# Designing a nanobody against a Pseudomonas Imm50 protein

An aspartate on one of the target's strands offers a negative charge at a site that also holds arginines, a lysine and hydrophobic side chains. The target is an Imm50 family immunity protein from Pseudomonas, and the binder is a nanobody (VHH). All structures and binding effects described here are computed predictions, not experimental observations.

Target sequence: MEIWTENLVDATALKAIYGQDMPSLEGINLHGIDIQRDGPRVLLRFDLREFPKQPPKKWESSGFNRVQLRLLAVGVSELQINGLQSNCILDLSVTEEKGVIRLRADNGAVKIDIAAEHLIIDGVSAYCDE

Starting nanobody: QVQLQESGGGLVQAGGSLRLSCAASERDFDDYTMGWFRQGPGKEREFAAAIDWLLDSTYYADSVKGRFTISRDNDKNTVYLQMNSLKPDDTAVYYCAASDSYLSEYSFREDEFEYWGQGTQVTVSS

Structure prediction before any mutation:
């Protein structure tokens, strides 16, 4: 399995949160997609399946058990989104070839295919869910 | 809920320096990304500087880079903006803001900050 975080412009924030146990993009819970003409760029907002083993003090003291990632694709040249679900669990793959980063997911009901120049962590937050 | 109060504004001559302070009411002040925004006459409020809660990394708008320095003192629940080599274009109301989230440099927009101070006026005369 390729380590998807190697395609990030800067993985430092994720490394600070997760240490050596970098999170996978399997079983992510997609909450939103934001498309902006500036860039062009596409923002994916989703919950990671994995919570860090040694979470930041703020998250531990607050009783948080979910991490939400805002993943920003910049320089988007291709964008396809088919289907919608209110409970959208995906396995998101990230690959790179010749300077093009490709984000793909297909759970049978929802299909996402994005081609971009750069992949950036836009933000990271946590919250409590059952 | 965190309350933010700015201080240290005033009138200063071009080329001068000024240090703004932002005091927070909330314990665990180091749990917030802190930022400074500014709004000049007739302009929209714009990002100036930020320091994130996770890494204490600092970020600056291109217009202030090299002249402004953001720092924080968690023992005093205070964030500072040291402003050097001030120009008339730096004249603005400066706002302190705080966010619960880790934010990257691409995220320093007004809508990413949940808590705001009332602002302090900085006037730079030629």
């Amino acid at each position: 399995m390729e380590i998807w975080t190697e395609n990030l412009v800067d993985a430092t924030a994720l490394k600070a949160i997760y240490g050596q146990d970098m999170p996978s993009l399997e079983g992510i819970n997609l909450h939103g997609i934001d498309i902006q003409r500036d860039g062009p760029r596409v923002l994916l907002r989703f919950d990671l399946r994995e919570f860090p083993k040694q979470p930041p003090k703020k998250w531990e003291s607050s009783g948080f058990n979910r991490v939400q990632l805002r993943l920003l694709a910049v320089g988007v040249s291709e964008l396809q989104i088919n289907g919608l679900q209110s409970n959208c669990i995906l396995d998101l793959s990230v690959t790179e070839e010749k300077g093009v980063i490709r984000l793909r997911a297909d759970n049978g009901a929802v299909k996402i295919d994005i081609a971009a120049e750069h992949l950036i962590i836009d933000g990271v937050s946590a919250y409590c869910d059952e | 809920q965190v309350q933010l109060q700015e201080s240290g504004g005033g009138l200063v001559q071009a080329g001068g320096s000024l240090r703004l302070s932002c005091a927070a009411s909330e314990r665990d002040f180091d749990d917030y990304t802190m930022g400074w925004f500014r709004q000049g006459p007739g302009k929209e409020r714009e990002f100036a500087a930020a320091i994130d809660w996770l890494l204490d990394s600092t970020y600056y708008a291109d217009s202030v880079k090299g002249r402004f320095t953001i720092s924080r003192d968690n023992d005093k629940n205070t964030v500072y903006l040291q402003m050097n080599s001030l120009k008339p274009d730096d004249t603005a109301v400066y706002y302190c803001a705080a966010s619960d989230s880790y934010l990257s440099e691409y995220s320093f927009r007004e809508d990413e900050f949940e808590y705001w101070g009332q602002g302090t006026q900085v006037t730079v005369s030629s």

Numbering runs sequentially along each chain, without an antibody scheme. Substitutions are always in the binder, and each variant is made from the best design so far and compared with it.

## Variant 1: L55F

What does an aromatic ring do at this CDR2 position?

Result: L55F ranks worse. L55 rests against the target's helical T12, but with phenylalanine the model cannot place the binder reliably. The ring may be too bulky here.

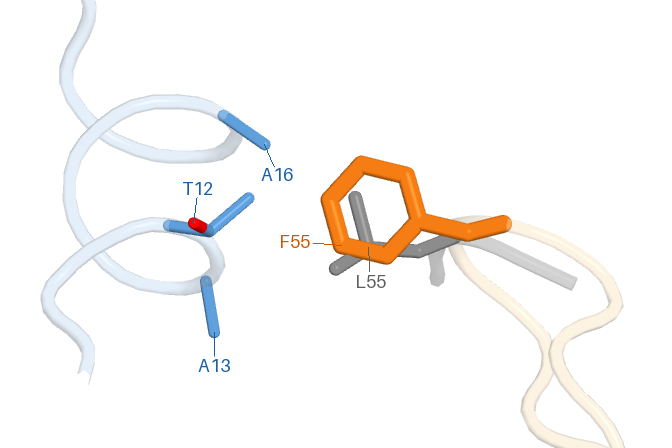
L55F near target T12, A13 and A16, with the old side chain gray, the new one orange and target residues blue. Each close-up shows one of several predicted models, with close polar atoms joined by dashes; only those that persist from model to model count as bonds in the text.

## Variant 2: Y106R

How does a positive charge fare in CDR3?

Result: Y106R is predicted to bind more weakly. Y106 lies against target L72 and I120, whereas the arginine variant has no dependable pose. A long, charged side chain may suit these hydrophobic strand residues poorly.

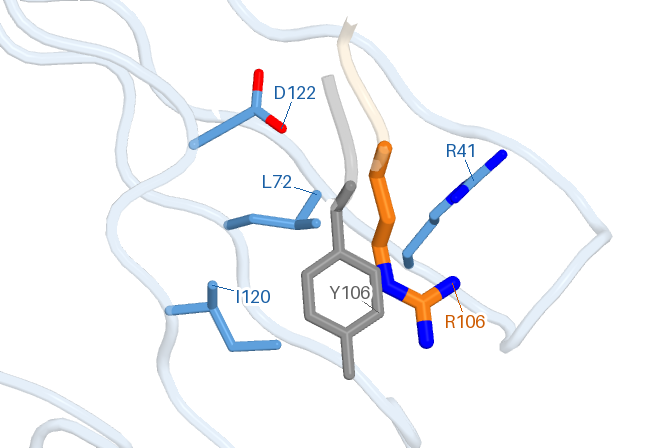
Y106R near target R41, L72, I120 and D122.

## Variant 3: D100A/S107G

What follows from trimming two polar CDR3 side chains?

Result: Predicted affinity decreases. A100 keeps the backbone hydrogen bond to target K58 but loses the salt bridge. G107 gives up serine's hydrogen bonds to target D122, although binder R109 gains a salt bridge there. Either loss could be responsible.

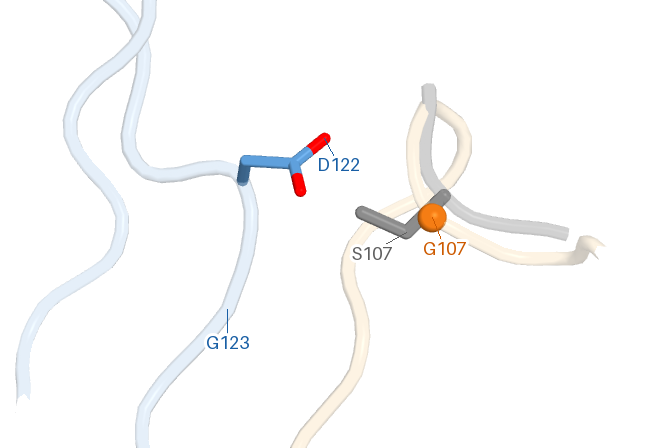
S107G near target D122 and G123.

## Variant 4: W53Y/S104R

How does a smaller CDR2 ring combine with a CDR3 arginine?

Result: The pair ranks far worse. W53 normally contacts target P56 and W59, while S104 hydrogen-bonds to the backbone of target I121 and D122. The variant's placement is uncertain. Arginine may crowd the strand, but the two effects cannot be separated.

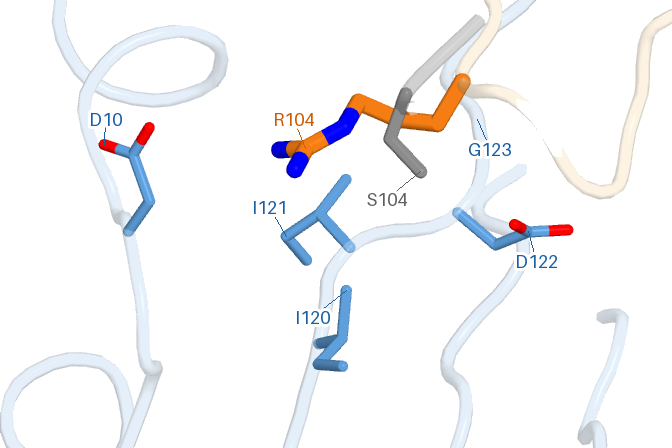
S104R near target D10, I120, I121, D122 and G123.

## Variant 5: L55V

What does a shorter hydrophobic side chain do here?

Result: L55V underperforms in silico. Valine still touches target T12, and binder S101 gains contact with target S125, so the contacts do not explain the decline. Leucine fares better than both a larger and a smaller replacement, suggesting that shape matters.

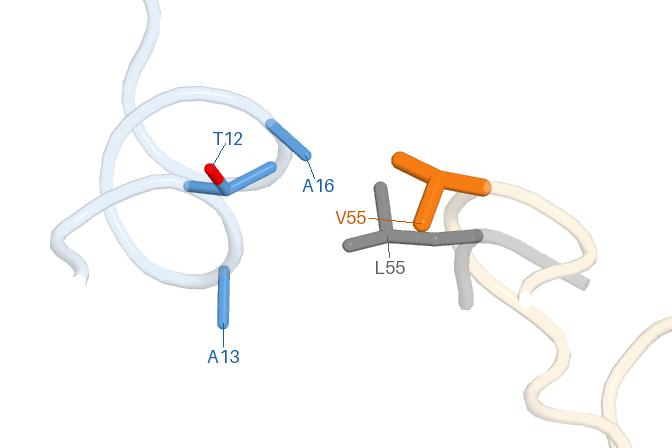
L55V near target T12, A13 and A16.

## Variant 6: E112Y

What happens when a CDR3 acid becomes aromatic?

Result: E112Y ranks worse. The salt bridge to target R70 disappears, and tyrosine only grazes target D122. Losing the charge pair is the likely cost.

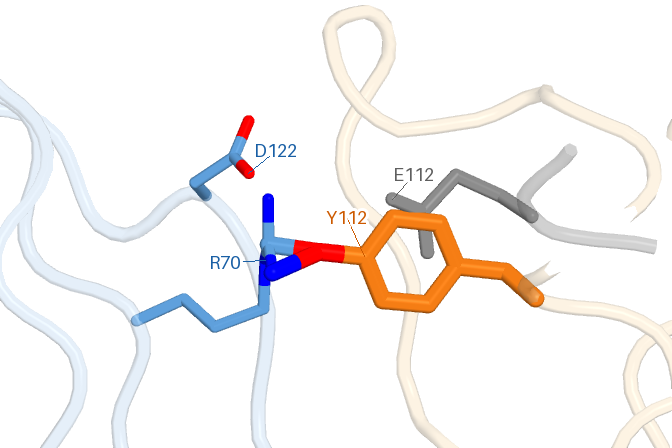
E112Y near target R70 and D122.

## Variant 7: D100S/Y106W

How do a neutral serine and a larger ring fare together in CDR3?

Result: This variant is predicted to bind much more weakly, and its pose is unresolved. Serine cannot keep D100's salt bridge to target K58, and tryptophan adds bulk beside target L72 and I120. Either could contribute.

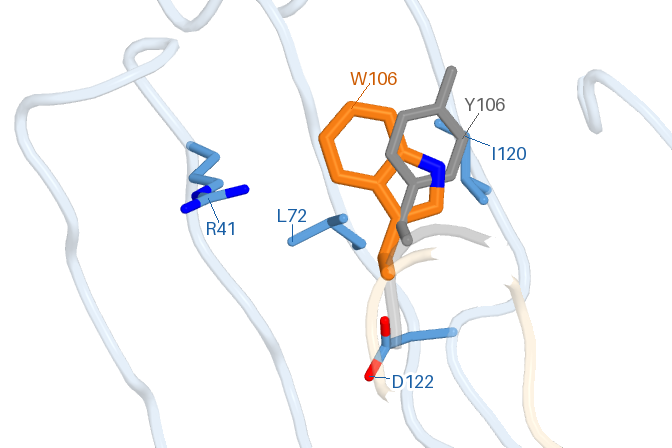
Y106W near target R41, L72, I120 and D122.

## Variant 8: Y106N

What does a small amide do in place of this ring?

Result: Y106N ranks better and becomes the best design so far. Asparagine trades contact with target L72 and I120 for a hydrogen bond to target D122. The binder shifts: its Y32 and D100 settle against target K58, D31 loses its hydrogen bond there, and L54 leaves target A13 and I17. The gain may reflect this rearrangement as well as the new bond.

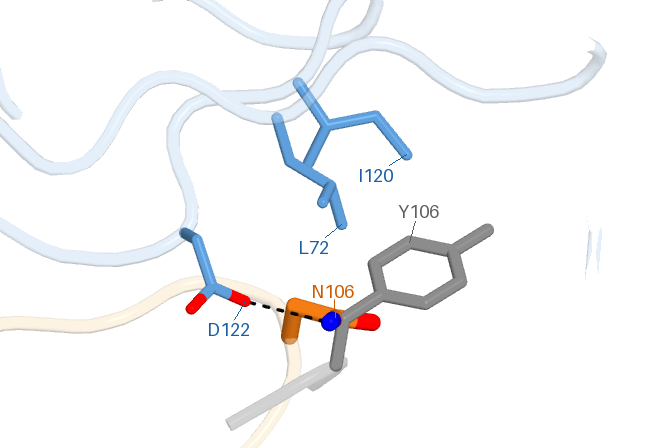
Y106N near target L72, I120 and D122.

## Variant 9: S107G

With N106 in place, what does glycine do next door?

Result: Predicted affinity decreases sharply. Serine and glycine alike only brush target D122, so local contacts explain little. The pose moves, restoring the lost contacts of binder D31 and L54 but separating Y32 from target K58 and D100 from target F64. Glycine's flexibility may alter the loop.

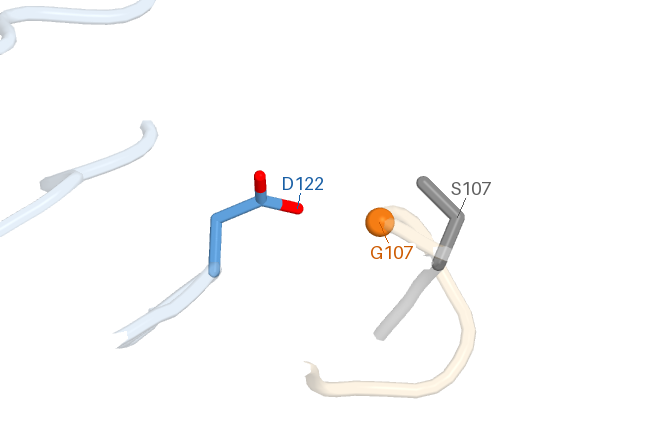
S107G near target D122.

## Variant 10: S107G/F108L

How does the same glycine fare beside a leucine?

Result: The pair outperforms the best design so far in silico, and both substitutions are kept. The G107 backbone hydrogen-bonds to target D122. In a shifted pose, binder D31 and W53 engage target K58 as Y32 and D100 lose contacts with it, and L54 returns to target A13.

Neither F108 nor L108 touches the target consistently, yet F108L is all that distinguishes this variant from the previous one. It probably acts indirectly, by shaping the glycine-containing loop.

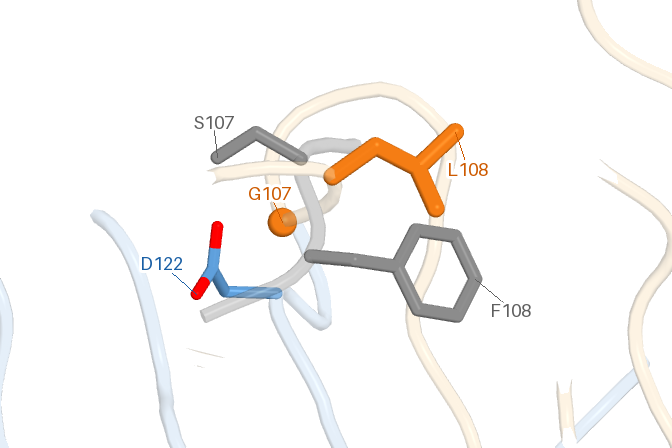
S107G/F108L near target D122.

## Variant 11: L55H/N106I

What if CDR2 gains polarity while CDR3 loses some?

Result: The combination ranks far worse and yields no trustworthy pose. Histidine replaces the leucine against target T12, and isoleucine replaces an asparagine that now only skims target L72, I120 and D122. Either may fit poorly, and neither is isolated.

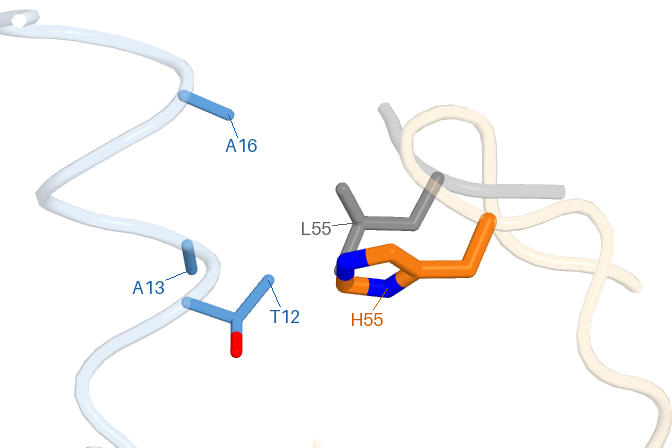
L55H near target T12, A13 and A16.

## Variant 12: L103N

How does an amide compare with this CDR3 leucine?

Result: L103N is predicted to bind more tightly and is carried forward. Leucine makes only marginal contact with target D122 and G123, whereas asparagine hydrogen-bonds to target R70. Binder E112 also presses against R70 and gains a salt bridge to target R45. A polar group seems to suit this charged patch.

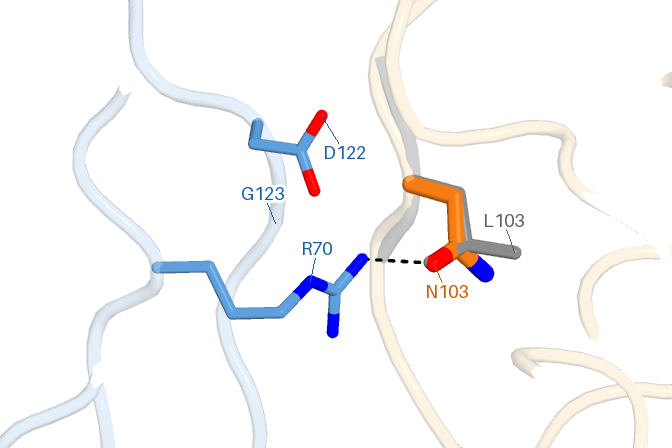
L103N near target R70, D122 and G123.

## Variant 13: Y102F/E112A

What follows from removing a hydroxyl and a carboxylate from CDR3?

Result: Predicted affinity decreases greatly. F102 keeps contact with target A13 and the backbone hydrogen bond to target V124, but no longer nestles against that valine. A112 loses the salt bridges to target R45 and R70. Their loss is a plausible cause, consistent with E112Y, though Y102F may share the cost.

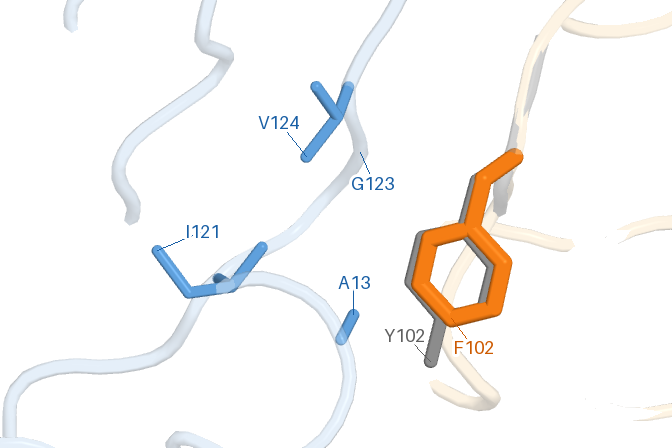
Y102F near target A13, I121, G123 and V124.

## Variant 14: L54H/Y102K

How do histidine in CDR2 and lysine in CDR3 fare together?

Result: They underperform badly in silico, leaving the binding mode uncertain. L54 normally covers target A13, A16 and I17, and Y102 bridges target A13 and V124. This nonpolar surface probably compensates polar or charged groups poorly, though neither substitution is tested alone.

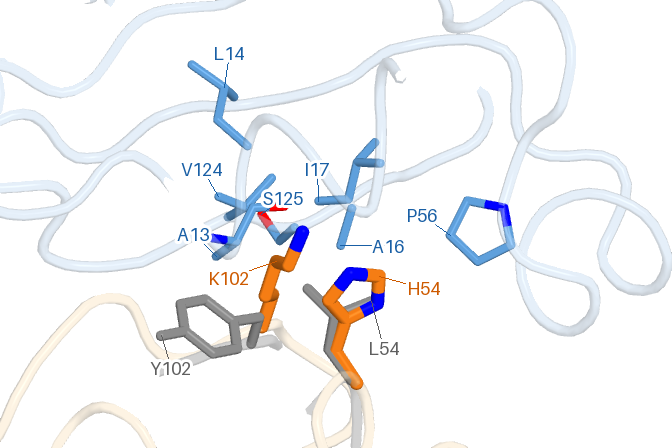
L54H/Y102K laid onto the earlier design's pose, near target A13, L14, A16, I17, P56, V124 and S125.

## Variant 15: D100E

What does lengthening this CDR3 acid do?

Result: D100E ranks about the same and is not adopted. Both residues make a backbone hydrogen bond to target K58, which presumably depends little on side-chain length.

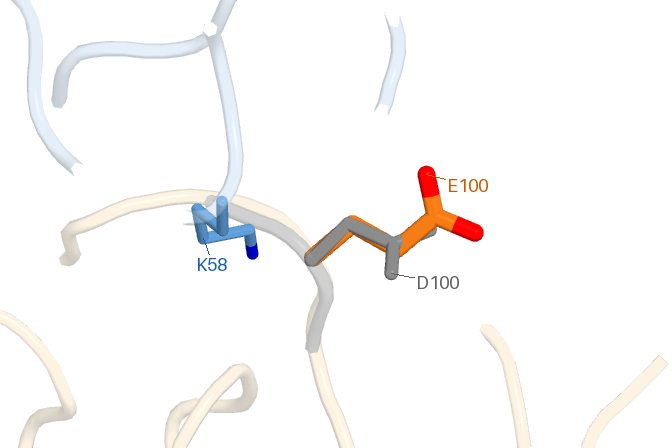
D100E near target K58.

## The final design

The best design overall is variant 12, carrying L103N/Y106N/S107G/F108L. It ranks far better than the start, and its interface is predicted with confidence.

Final nanobody: QVQLQESGGGLVQAGGSLRLSCAASERDFDDYTMGWFRQGPGKEREFAAAIDWLLDSTYYADSVKGRFTISRDNDKNTVYLQMNSLKPDDTAVYYCAASDSYNSENGLREDEFEYWGQGTQVTVSS

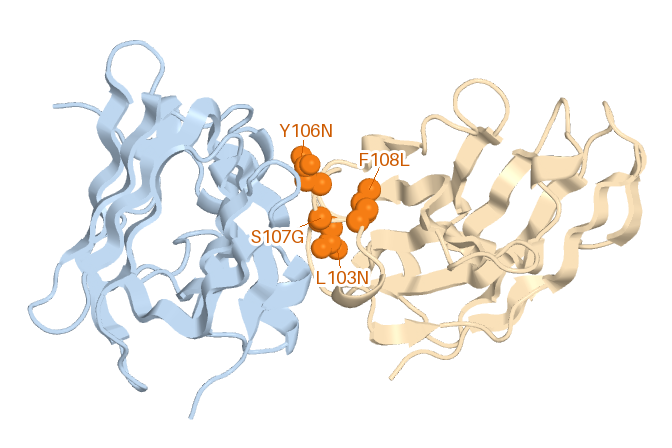
The final complex, with the target pale blue, the binder pale orange and side chains that differ from the start as orange spheres.

## What this target wants from a binder

Along the target's helices and nearby loop, the predictions favor hydrophobic cover: binder L54 and L55 over T12, A13, A16 and I17, and binder W53 against P56, K58 and W59. Target K58 also makes hydrogen bonds with the backbone of binder D31 and of position 100, where either acid serves.

On the strands, they favor backbone pairing, with binder Y102 at target V124 and small S104 at target D122. Binder G107 and R109 also engage D122. Compact asparagine is preferred at binder position 106, finally resting against target L72. The target's arginines suit acidic and polar partners: binder E112 for R45 and R70, and N103 for R70.

The predictions disfavor phenylalanine or valine at binder position 55, arginine at 106, loss of the acid at 112, and glycine at 107 without leucine at 108. Polar replacements at 54 and 55, lysine at 102 and arginine at 104 are suspect, but appear only in paired substitutions.